# Mutating a nanobody against a bacterial PilZ domain-containing protein

The site on this bacterial PilZ domain-containing protein posed a mixed chemical problem. Its strands and neighbouring loops placed aliphatic side chains among charged and polar ones, so a binder had to cover the former without depriving the latter of partners. All complexes described here were modelled, and every binding outcome was a prediction rather than a measurement.

Target sequence: MAKNSQEQRRFPRVPAEKAVLVKKLGDESSETLAKTRMVGGGGCMFVHHESLGVGTAVELLISLPSRVIKAQGRVVWETVAQGGTVEVGVEFLDVSAKDRRALEAAVAGAVAAVS

Starting nanobody (VHH): QVQLVESGGGLVQAGGSLRLSCAASGATFSLDIMTWFRQAPGKEREFVAAVLWSDGFATYLPSVKGRFTISRDNAKNTVYLQMSSLKPEDTAVYYCGGLKTLGPLRASRIDYWGQGTQVTVSS

A model of the two together, with the target as the first chain:
């Protein structure tokens, strides 16, 4: 569970599929295109083809309707899923105010679309 | 099956620009990602750029970011690589690649390849 889940009023975590480029920091050859399953202002969850490792620092480029944002984060949990893929939870550590507002808008839009 | 055909390669001076095209035909709706890779003599194929068909999300090899732009034209089933500020180290055969599913941007994971187009950047 990401520590940023304490931002419940402004940063709800919702089901949302967004394109995400996943990169381990310091490893240029580790880039993977995936999709998020859950997105909030303080973190996200996506499915990855293999374990990244709890504690691993990552850089995520997340495709939102308004813009692509860059979020640095840390893997805080993993769960092995069907077929050997891994559900990966990330806490964002370095998100600009502009990028956080884009995340919040995308979350708000996803909530509205579901209902 | 999907067939990929690259074009637009050639000889260009350092600092110059070139636009590559990749025309896709066949069951192209089955592809999630279109990519460009390149291979210099004696080296492995190296990822250059990728774009998602669905929304145009694009990503790049760090050394080309800001100089190269990948784009797609869904109506023509065509992907482009606009290259600018070219350097001699960009000299390579450029390959268009297609991926059926999301995943690692590695040459070993590409489902369909084109035959390649040569780009030569002279100093």
């Amino acid at each position: 569970m990401a520590k940023n889940s304490q931002e419940q009023r402004r940063f709800p975590r919702v089901p949302a599929e967004k394109a995400v480029l996943v990169k381990k920091l310091g490893d240029e050859s580790s880039e993977t295109l995936a999709k998020t399953r859950m997105v909030g202002g303080g973190g996200c969850m996506f499915v990855h083809h293999e374990s990244l490792g709890v504690g691993t620092a990552v850089e995520l480029l997340i495709s939102l309707p308004s813009r692509v944002i860059k979020a640095q984060g840390r893997v805080v949990w993993e769960t092995v899923a069907q077929g050997g893929t891994v559900e990966v939870g990330v806490e964002f550590l370095d998100v600009s105010a502009k990028d956080r507002r884009a995340l919040e808008a995308a979350v708000a839009g996803a909530v509205a679309a579901v209902s | 099956q999907v067939q990929l055909v690259e074009s637009g390669g050639g000889l260009v001076q350092a600092g110059g620009s070139l636009r590559l095209s990749c025309a896709a035909s066949g069951a192209t709706f089955s592809l999630d990602i279109m990519t460009w890779f390149r291979q210099a003599p004696g080296k492995e194929r190296e990822f250059v750029a990728a774009v998602l068909w669905s929304d145009g999300f694009a990503t790049y090899l760090p050394s080309v970011k800001g100089r190269f732009t990948i784009s797609r034209d869904n109506a023509k089933n065509t992907v482009y690589l606009q290259m600018s500020s070219l350097k001699p180290e960009d000299t390579a055969v450029y390959y268009c690649g297609g991926l059926k599913t999301l995943g690692p941007l590695r040459a070993s994971r590409i489902d369909y390849w084109g035959q390649g187009t040569q780009v030569t950047v002279s100093s």

Numbering was sequential along each chain, not by an antibody scheme. Each candidate was built on the incumbent, the best design at that point, and compared with it. Mutations always refer to the binder.

## L102F and P104G

In the binder's CDR3, Leu102 lay against target Leu33, Ala34 and Lys35, and Pro104 against target His49. In summary, L102F with P104G was a large predicted setback. No reliable pose emerged. The bulkier ring or the more flexible backbone may have unsettled the loop.

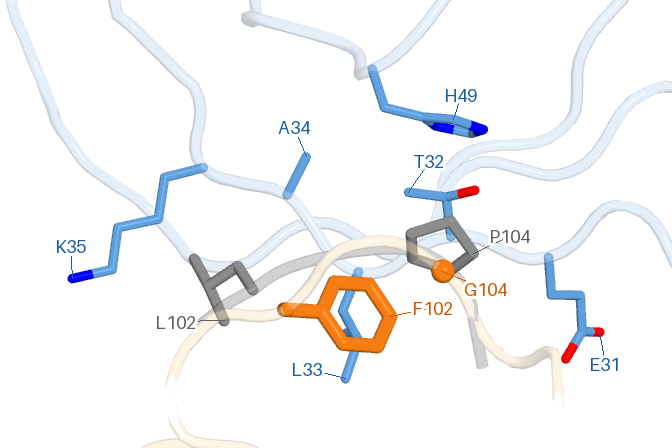
L102F and P104G overlaid on the earlier pose near target Leu33, Ala34, Lys35 and His49, with old side chains gray, new ones orange and target residues blue. The close-ups each come from a single predicted structure, whose polar contacts are dashed; some don't hold up in repeat predictions, and the text doesn't count them.

## F29S, L102F and P104G

The same substitutions of Leu102 and Pro104 were joined by F29S in CDR1, where Phe29 had no persistent target contact. This combination was predicted to hurt binding severely. The pose was again uncertain, so Ser29 offered no evident rescue.

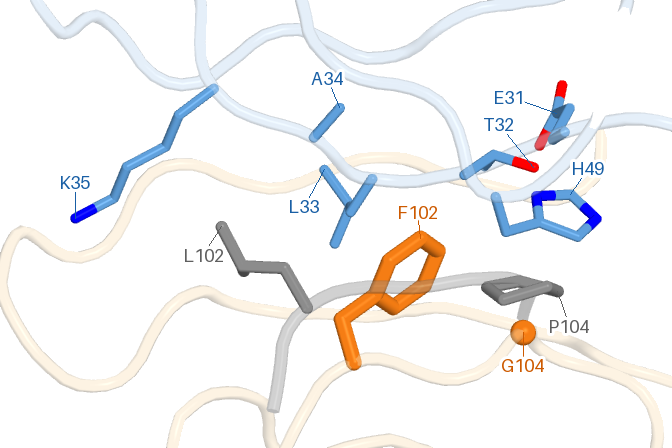
L102F and P104G overlaid on the earlier pose beside target residues Glu31 to Lys35 and His49.

## A50F and P104A

Binder Ala50, in CDR2, made no stable contact, while Pro104 touched target His49. A50F with P104A appeared to leave predicted affinity far lower. The complex could not be modelled with confidence. Phenylalanine may have crowded the binder's own structure, or alanine may have offered the target too little surface.

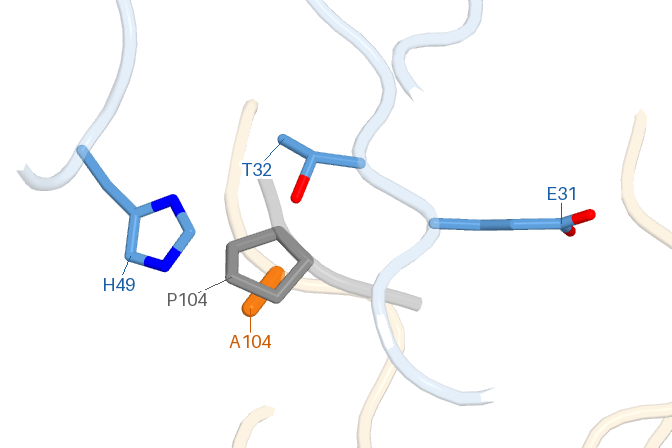
P104A overlaid on the earlier pose near target Glu31, Thr32 and His49.

## A50S, G103D and L105I

Unlike Ala50, binder Gly103 and Leu105 engaged the target, forming main-chain hydrogen bonds with its Leu33 and Glu31, respectively; Leu105 also rested on target Leu33. The consequence of A50S, G103D and L105I was much weaker predicted binding. No dependable pose remained. A charged side chain at 103 or β-branching at 105 could have disturbed the backbone pairing.

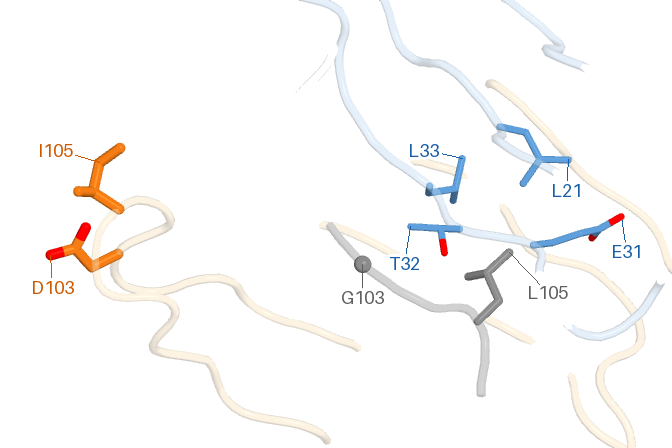
L105I and G103D overlaid on the earlier pose near target Leu21, Glu31, Thr32 and Leu33.

## I33F, L52R and G103Y

All three original residues met target Leu33: binder Ile33 (CDR1) and Leu52 (CDR2) through their side chains, and Gly103 through its backbone. Binder Leu52 also touched target Ala19. Next to the incumbent, the I33F, L52R and G103Y variant was predicted to bind far worse. Its placement was unresolved, plausibly because two rings and a charge converged on one nonpolar residue.

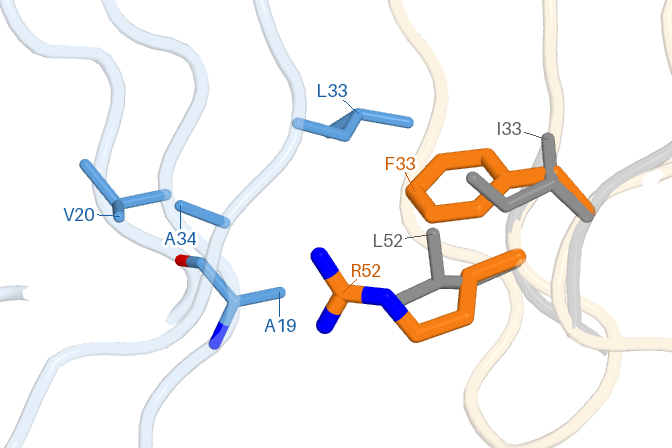
L52R and I33F overlaid on the earlier pose near target Ala19, Val20, Leu33 and Ala34.

## G103R, P104S and R109L

In CDR3, Gly103 paired with the backbone of target Leu33, Pro104 lay on target His49, and Arg109 grazed that histidine. The call for G103R, P104S and R109L was that predicted binding fell sharply. No credible pose was found. As in the other candidates altering Gly103, accompanying mutations obscured the cause.

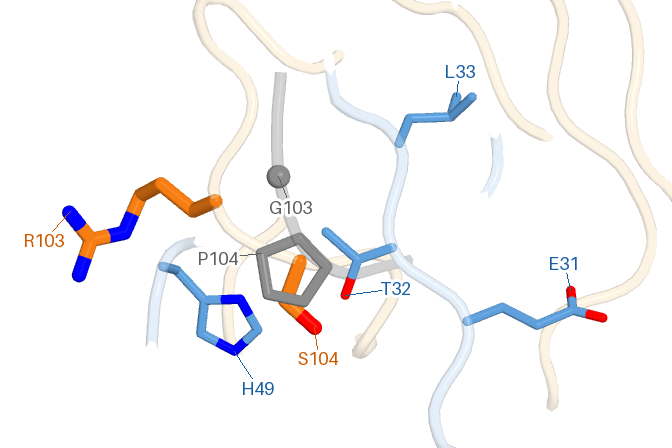
P104S and G103R overlaid on the earlier pose near target Glu31, Thr32, Leu33 and His49.

## T59Q and L105I

Binder Thr59, in CDR2, touched target Leu21, while Leu105 bonded to the backbone of target Glu31 and covered target Leu33. Overall, T59Q with L105I was a major predicted setback. The model gave no firm pose. Both candidates carrying Ile105 had fared badly, suggesting that side-chain shape mattered there, although it was never tested alone.

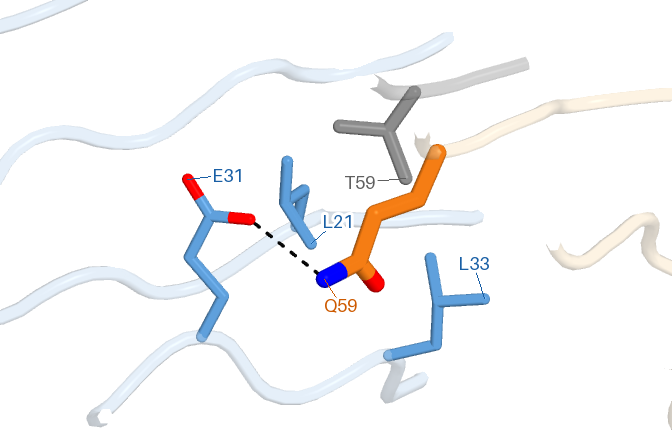
T59Q beside target Leu21, Glu31 and Leu33.

## I33D

Binder Ile33 made a nonpolar contact with target Leu33. Taken alone, I33D was predicted to hurt binding. The pose became uncertain, probably because a carboxylate is costly to desolvate against a leucine that offers no hydrogen bond in return.

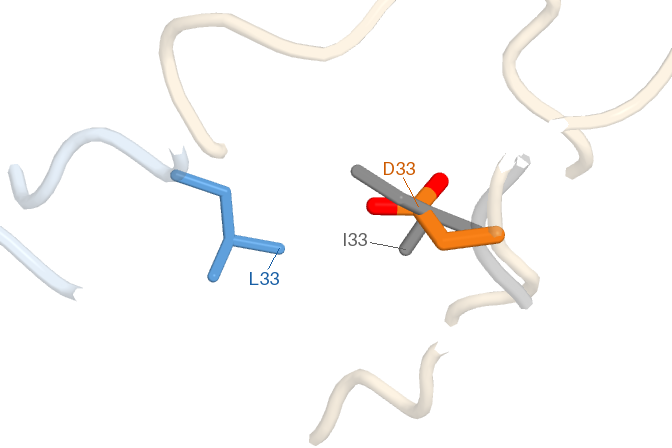
I33D beside target Leu33.

## L52V and F57S

In CDR2, binder Leu52 touched target Ala19 and Leu33, while Phe57 spanned both of these plus target Leu21, Leu61, Ser63 and Val68. L52V with F57S seemed to leave predicted affinity much lower. No trustworthy complex resulted. Both replacements were smaller and presumably left the hydrophobic patch poorly covered.

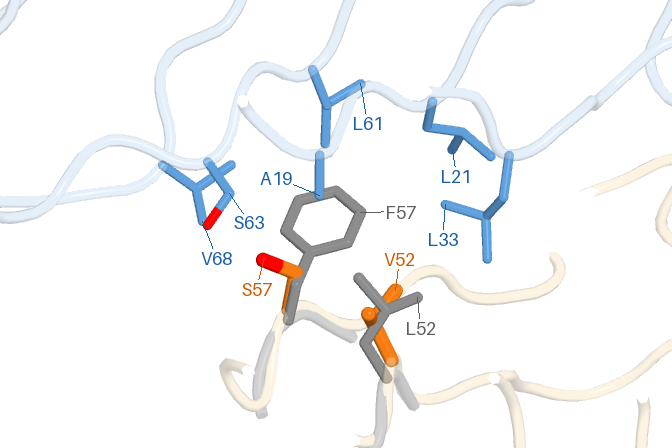
F57S and L52V overlaid on the earlier pose near target Ala19, Leu21, Leu33, Leu61, Ser63 and Val68.

## F57S

Here only binder Phe57, with its broad footprint around target Leu21 and Leu33, was replaced. The predicted consequence of F57S was a steep loss of binding. The pose was again undefined. This mutation was therefore sufficient for the loss, consistent with the phenyl ring serving as a hydrophobic anchor.

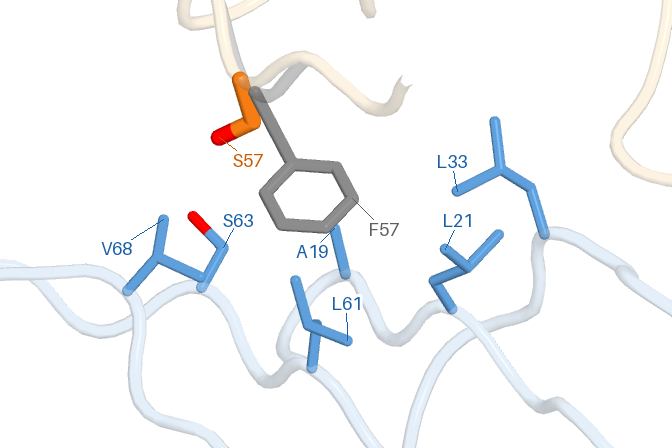
F57S overlaid on the earlier pose near target Ala19, Leu21, Leu33, Leu61, Ser63 and Val68.

## D55N, P104W and R106K

Binder Asp55 (CDR2) hydrogen-bonded to target Ser63, Pro104 touched target His49, and Arg106 (CDR3) brushed target Ser30. Against the incumbent, the D55N, P104W and R106K variant was predicted to bind better, and all three mutations were carried forward.

Trp104 lay against target Lys24, Ser30, Glu31, Thr32, His48 and Leu52, and formed a hydrogen bond with Glu50 and a backbone one with Thr32. Binder Gly103 also gained a backbone hydrogen bond to target Thr32. Asn55 only skimmed target Ala19 and Ser63, and Lys106 stayed marginally in touch with target Ser30. The indole, a broad surface bearing a hydrogen-bond donor, was the likeliest contributor, but it was not isolated. Proline itself was evidently dispensable.

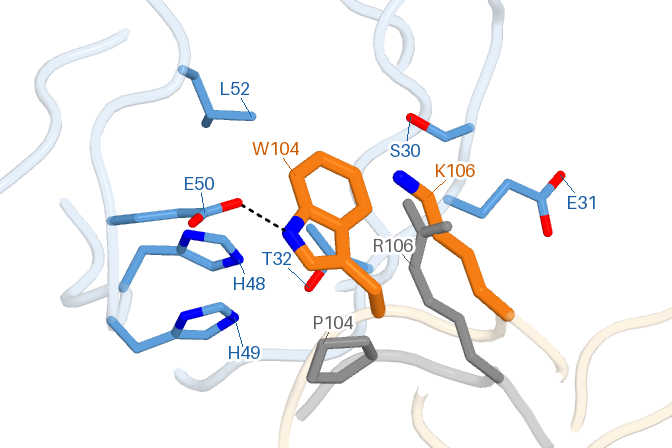
P104W and R106K near target Ser30, Glu31, Thr32, His48, His49, Glu50 and Leu52.

## T59Y

Binder Thr59 reached only target Leu21. The call for T59Y was that predicted binding rose, and this candidate became the incumbent. Tyr59 kept Leu21, extended to target Glu31 and Leu61, and hydrogen-bonded to Glu31. Tyrosine probably suited this boundary because its ring could cover leucines while its hydroxyl faced a polar neighbour.

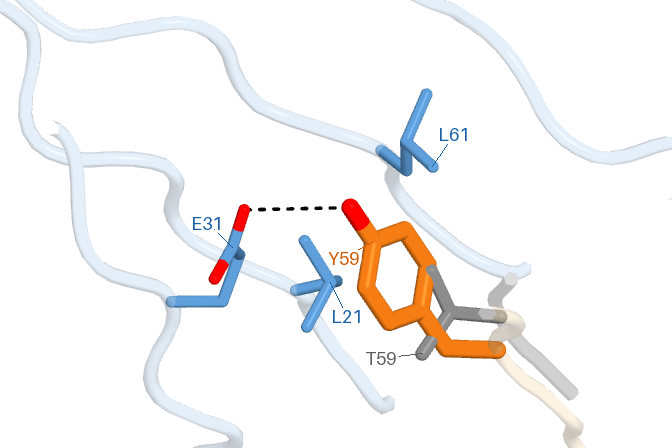
T59Y beside target Leu21, Glu31 and Leu61.

## K106T

Binder Lys106 made only glancing contact with target Ser30. In sum, K106T was a large predicted setback. Thr106 had no lasting target contact, but so small a change in contacts did not explain the result. Lost positive charge near an acidic stretch of the target, or an altered loop conformation, remained possible.

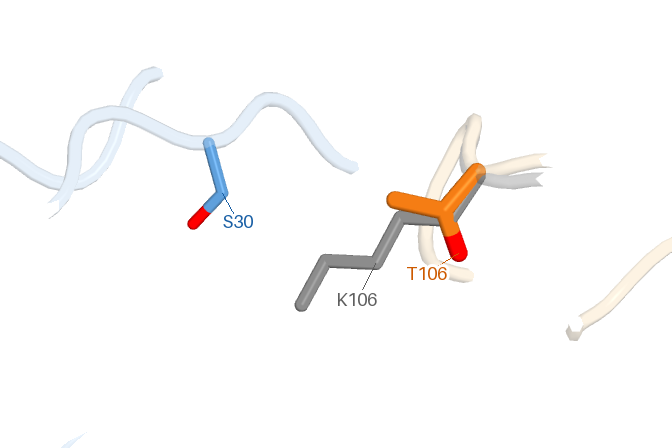
K106T beside target Ser30.

## I33L and K106T

Binder Ile33 rested on target Leu33, and Lys106 skirted target Ser30. Together, I33L and K106T were predicted to hurt binding greatly. The new binder leucine kept the contact with target Leu33, which binder Leu102 now also touched, while Thr106 remained disengaged. K106T alone had caused a large loss, so little could be concluded about I33L.

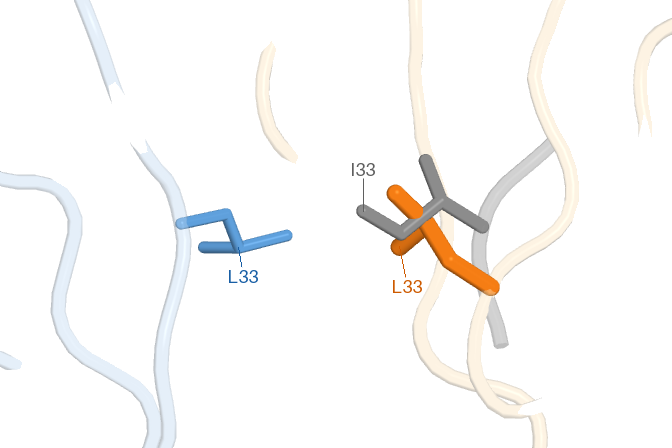
I33L beside target Leu33.

## D32A and L52M

Binder Asp32, in CDR1, had no regular target contact, and binder Leu52 by now touched only target Leu33. D32A with L52M appeared to leave predicted affinity higher, and both were retained. Met52 reached target Ala19, Leu33 and Lys35, whereas Ala32 stayed out of steady contact. The flexible, uncharged methionine may have fitted this surface more fully, though removal of the aspartate's charge could also have contributed.

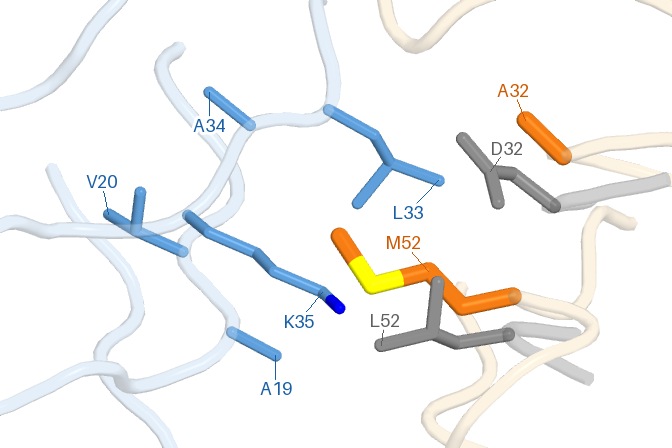
L52M and D32A near target Ala19, Val20, Leu33, Ala34 and Lys35.

## F57Y

In the incumbent, binder Phe57 covered target Ala19, Leu21, Leu33 and Ser63. The predicted effect of F57Y was a pronounced weakening of binding. Tyr57 kept the other contacts but lost Leu21. The added hydroxyl probably shifted the ring or was poorly accommodated in nonpolar surroundings, so aromaticity alone seemed insufficient.

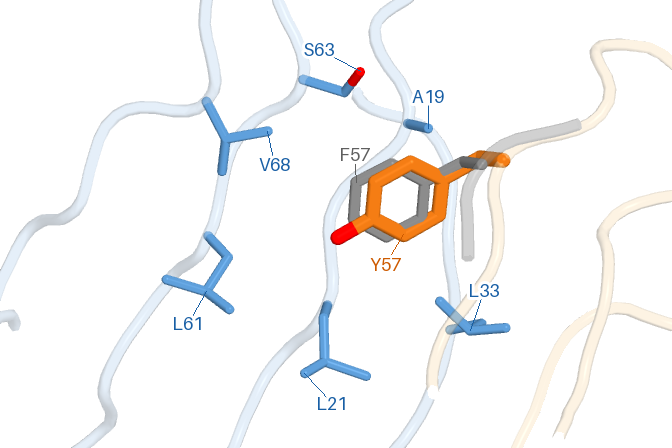
F57Y near target Ala19, Leu21, Leu33, Leu61, Ser63 and Val68.

## S54T, G103L and R109L

Binder Ser54 (CDR2) hydrogen-bonded to target Lys35, and Gly103 made backbone bonds with target Thr32 and Leu33. Binder Arg109 formed a hydrogen bond with target His49 and a salt bridge with Glu50. Relative to the incumbent, the S54T, G103L and R109L variant was predicted to bind far worse.

The binder adopted another pose. Leu103 touched target Arg10 and Pro12 and paired with the Arg13 backbone, Leu109 met target Trp77, and Thr54 had no consistent partner. Disrupting several polar anchors at once may have made the original site untenable.

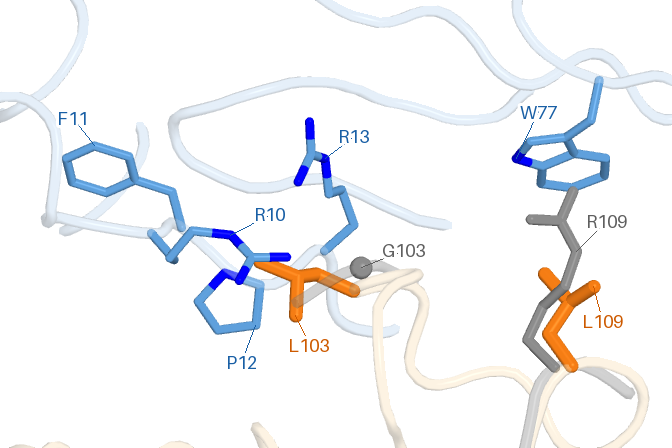
G103L and R109L, with the old binder overlaid on the new pose, near target Arg10, Phe11, Pro12, Arg13 and Trp77.

## I33F and L102Y

Binder Ile33 touched target Leu33, and Leu102 lay on target Ala34 and Lys35. The call for I33F with L102Y was that predicted binding dropped steeply. Phe33 kept its contact, while Tyr102 added target Leu33 and a hydrogen bond to Lys35. However, binder Met52 lost target Leu33, and the hydrogen bonds from Ser54 to target Lys35 and from Arg109 to target His49 disappeared. The rings seemed to have gained contacts by displacing their neighbours.

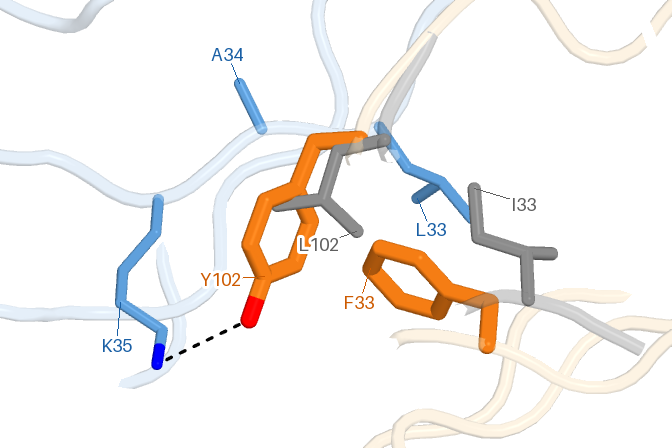
L102Y and I33F near target Leu33, Ala34 and Lys35.

## F57V and W104F

Binder Phe57 covered the patch around target Leu21 and Leu33, while Trp104 spread from target Lys24 and Thr32 to His48, His49 and Leu52 and bonded to Glu50. In summary, F57V with W104F was a severe predicted setback. No convincing pose survived. Both anchors shrank and the indole donor was removed, but their separate costs could not be assigned.

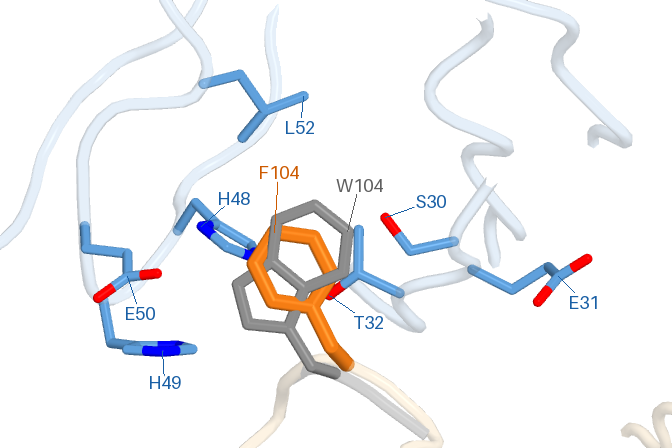
W104F overlaid on the earlier pose near target Ser30, Glu31, Thr32, His48, His49, Glu50 and Leu52.

## The final design and the target's preferences

The best design carried D32A, L52M, D55N, T59Y, P104W and R106K. It was predicted to bind far better than the starting nanobody, with a confidently modelled interface.

Final sequence: QVQLVESGGGLVQAGGSLRLSCAASGATFSLAIMTWFRQAPGKEREFVAAVMWSNGFAYYLPSVKGRFTISRDNAKNTVYLQMSSLKPEDTAVYYCGGLKTLGWLKASRIDYWGQGTQVTVSS

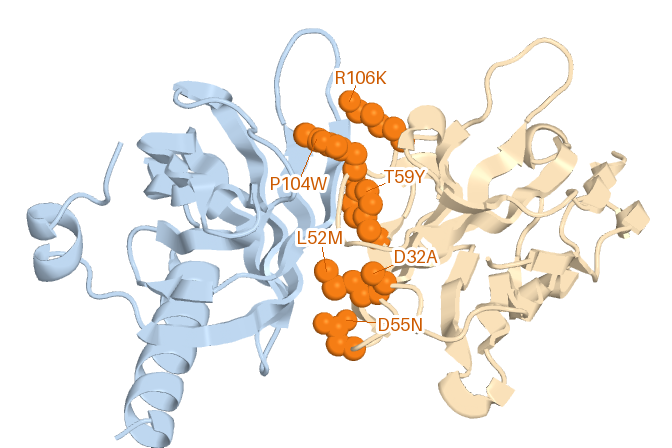
The final complex, with the target pale blue, the binder pale orange and side chains differing from the start shown as orange spheres.

The predictions favored nonpolar coverage of target Ala19, Leu21 and Leu33, supplied by binder Ile33, Met52 and especially Phe57, with aliphatic Leu102 alongside on target Ala34 and Lys35. They favored large, hydrogen-bonding aromatics where nonpolar and polar surface met: Trp104 between target Thr32 and the His48 to Glu50 segment, and Tyr59 across target Leu21, Glu31 and Leu61, although the tyrosine's hydrogen bond was not evident in the final model. Binder Gly103 and Leu105 paired with the target backbone from Glu31 to Leu33, while Ser54 engaged target Lys35 and Arg109 engaged target His49 and Glu50.

Single mutations argued against aspartate at binder position 33, serine or tyrosine at 57, and threonine in place of the basic residue at 106. Combined mutations cautioned, less decisively, against any side chain at 103, small residues at 104, isoleucine at 105, and added aromatic bulk at 33 or 102.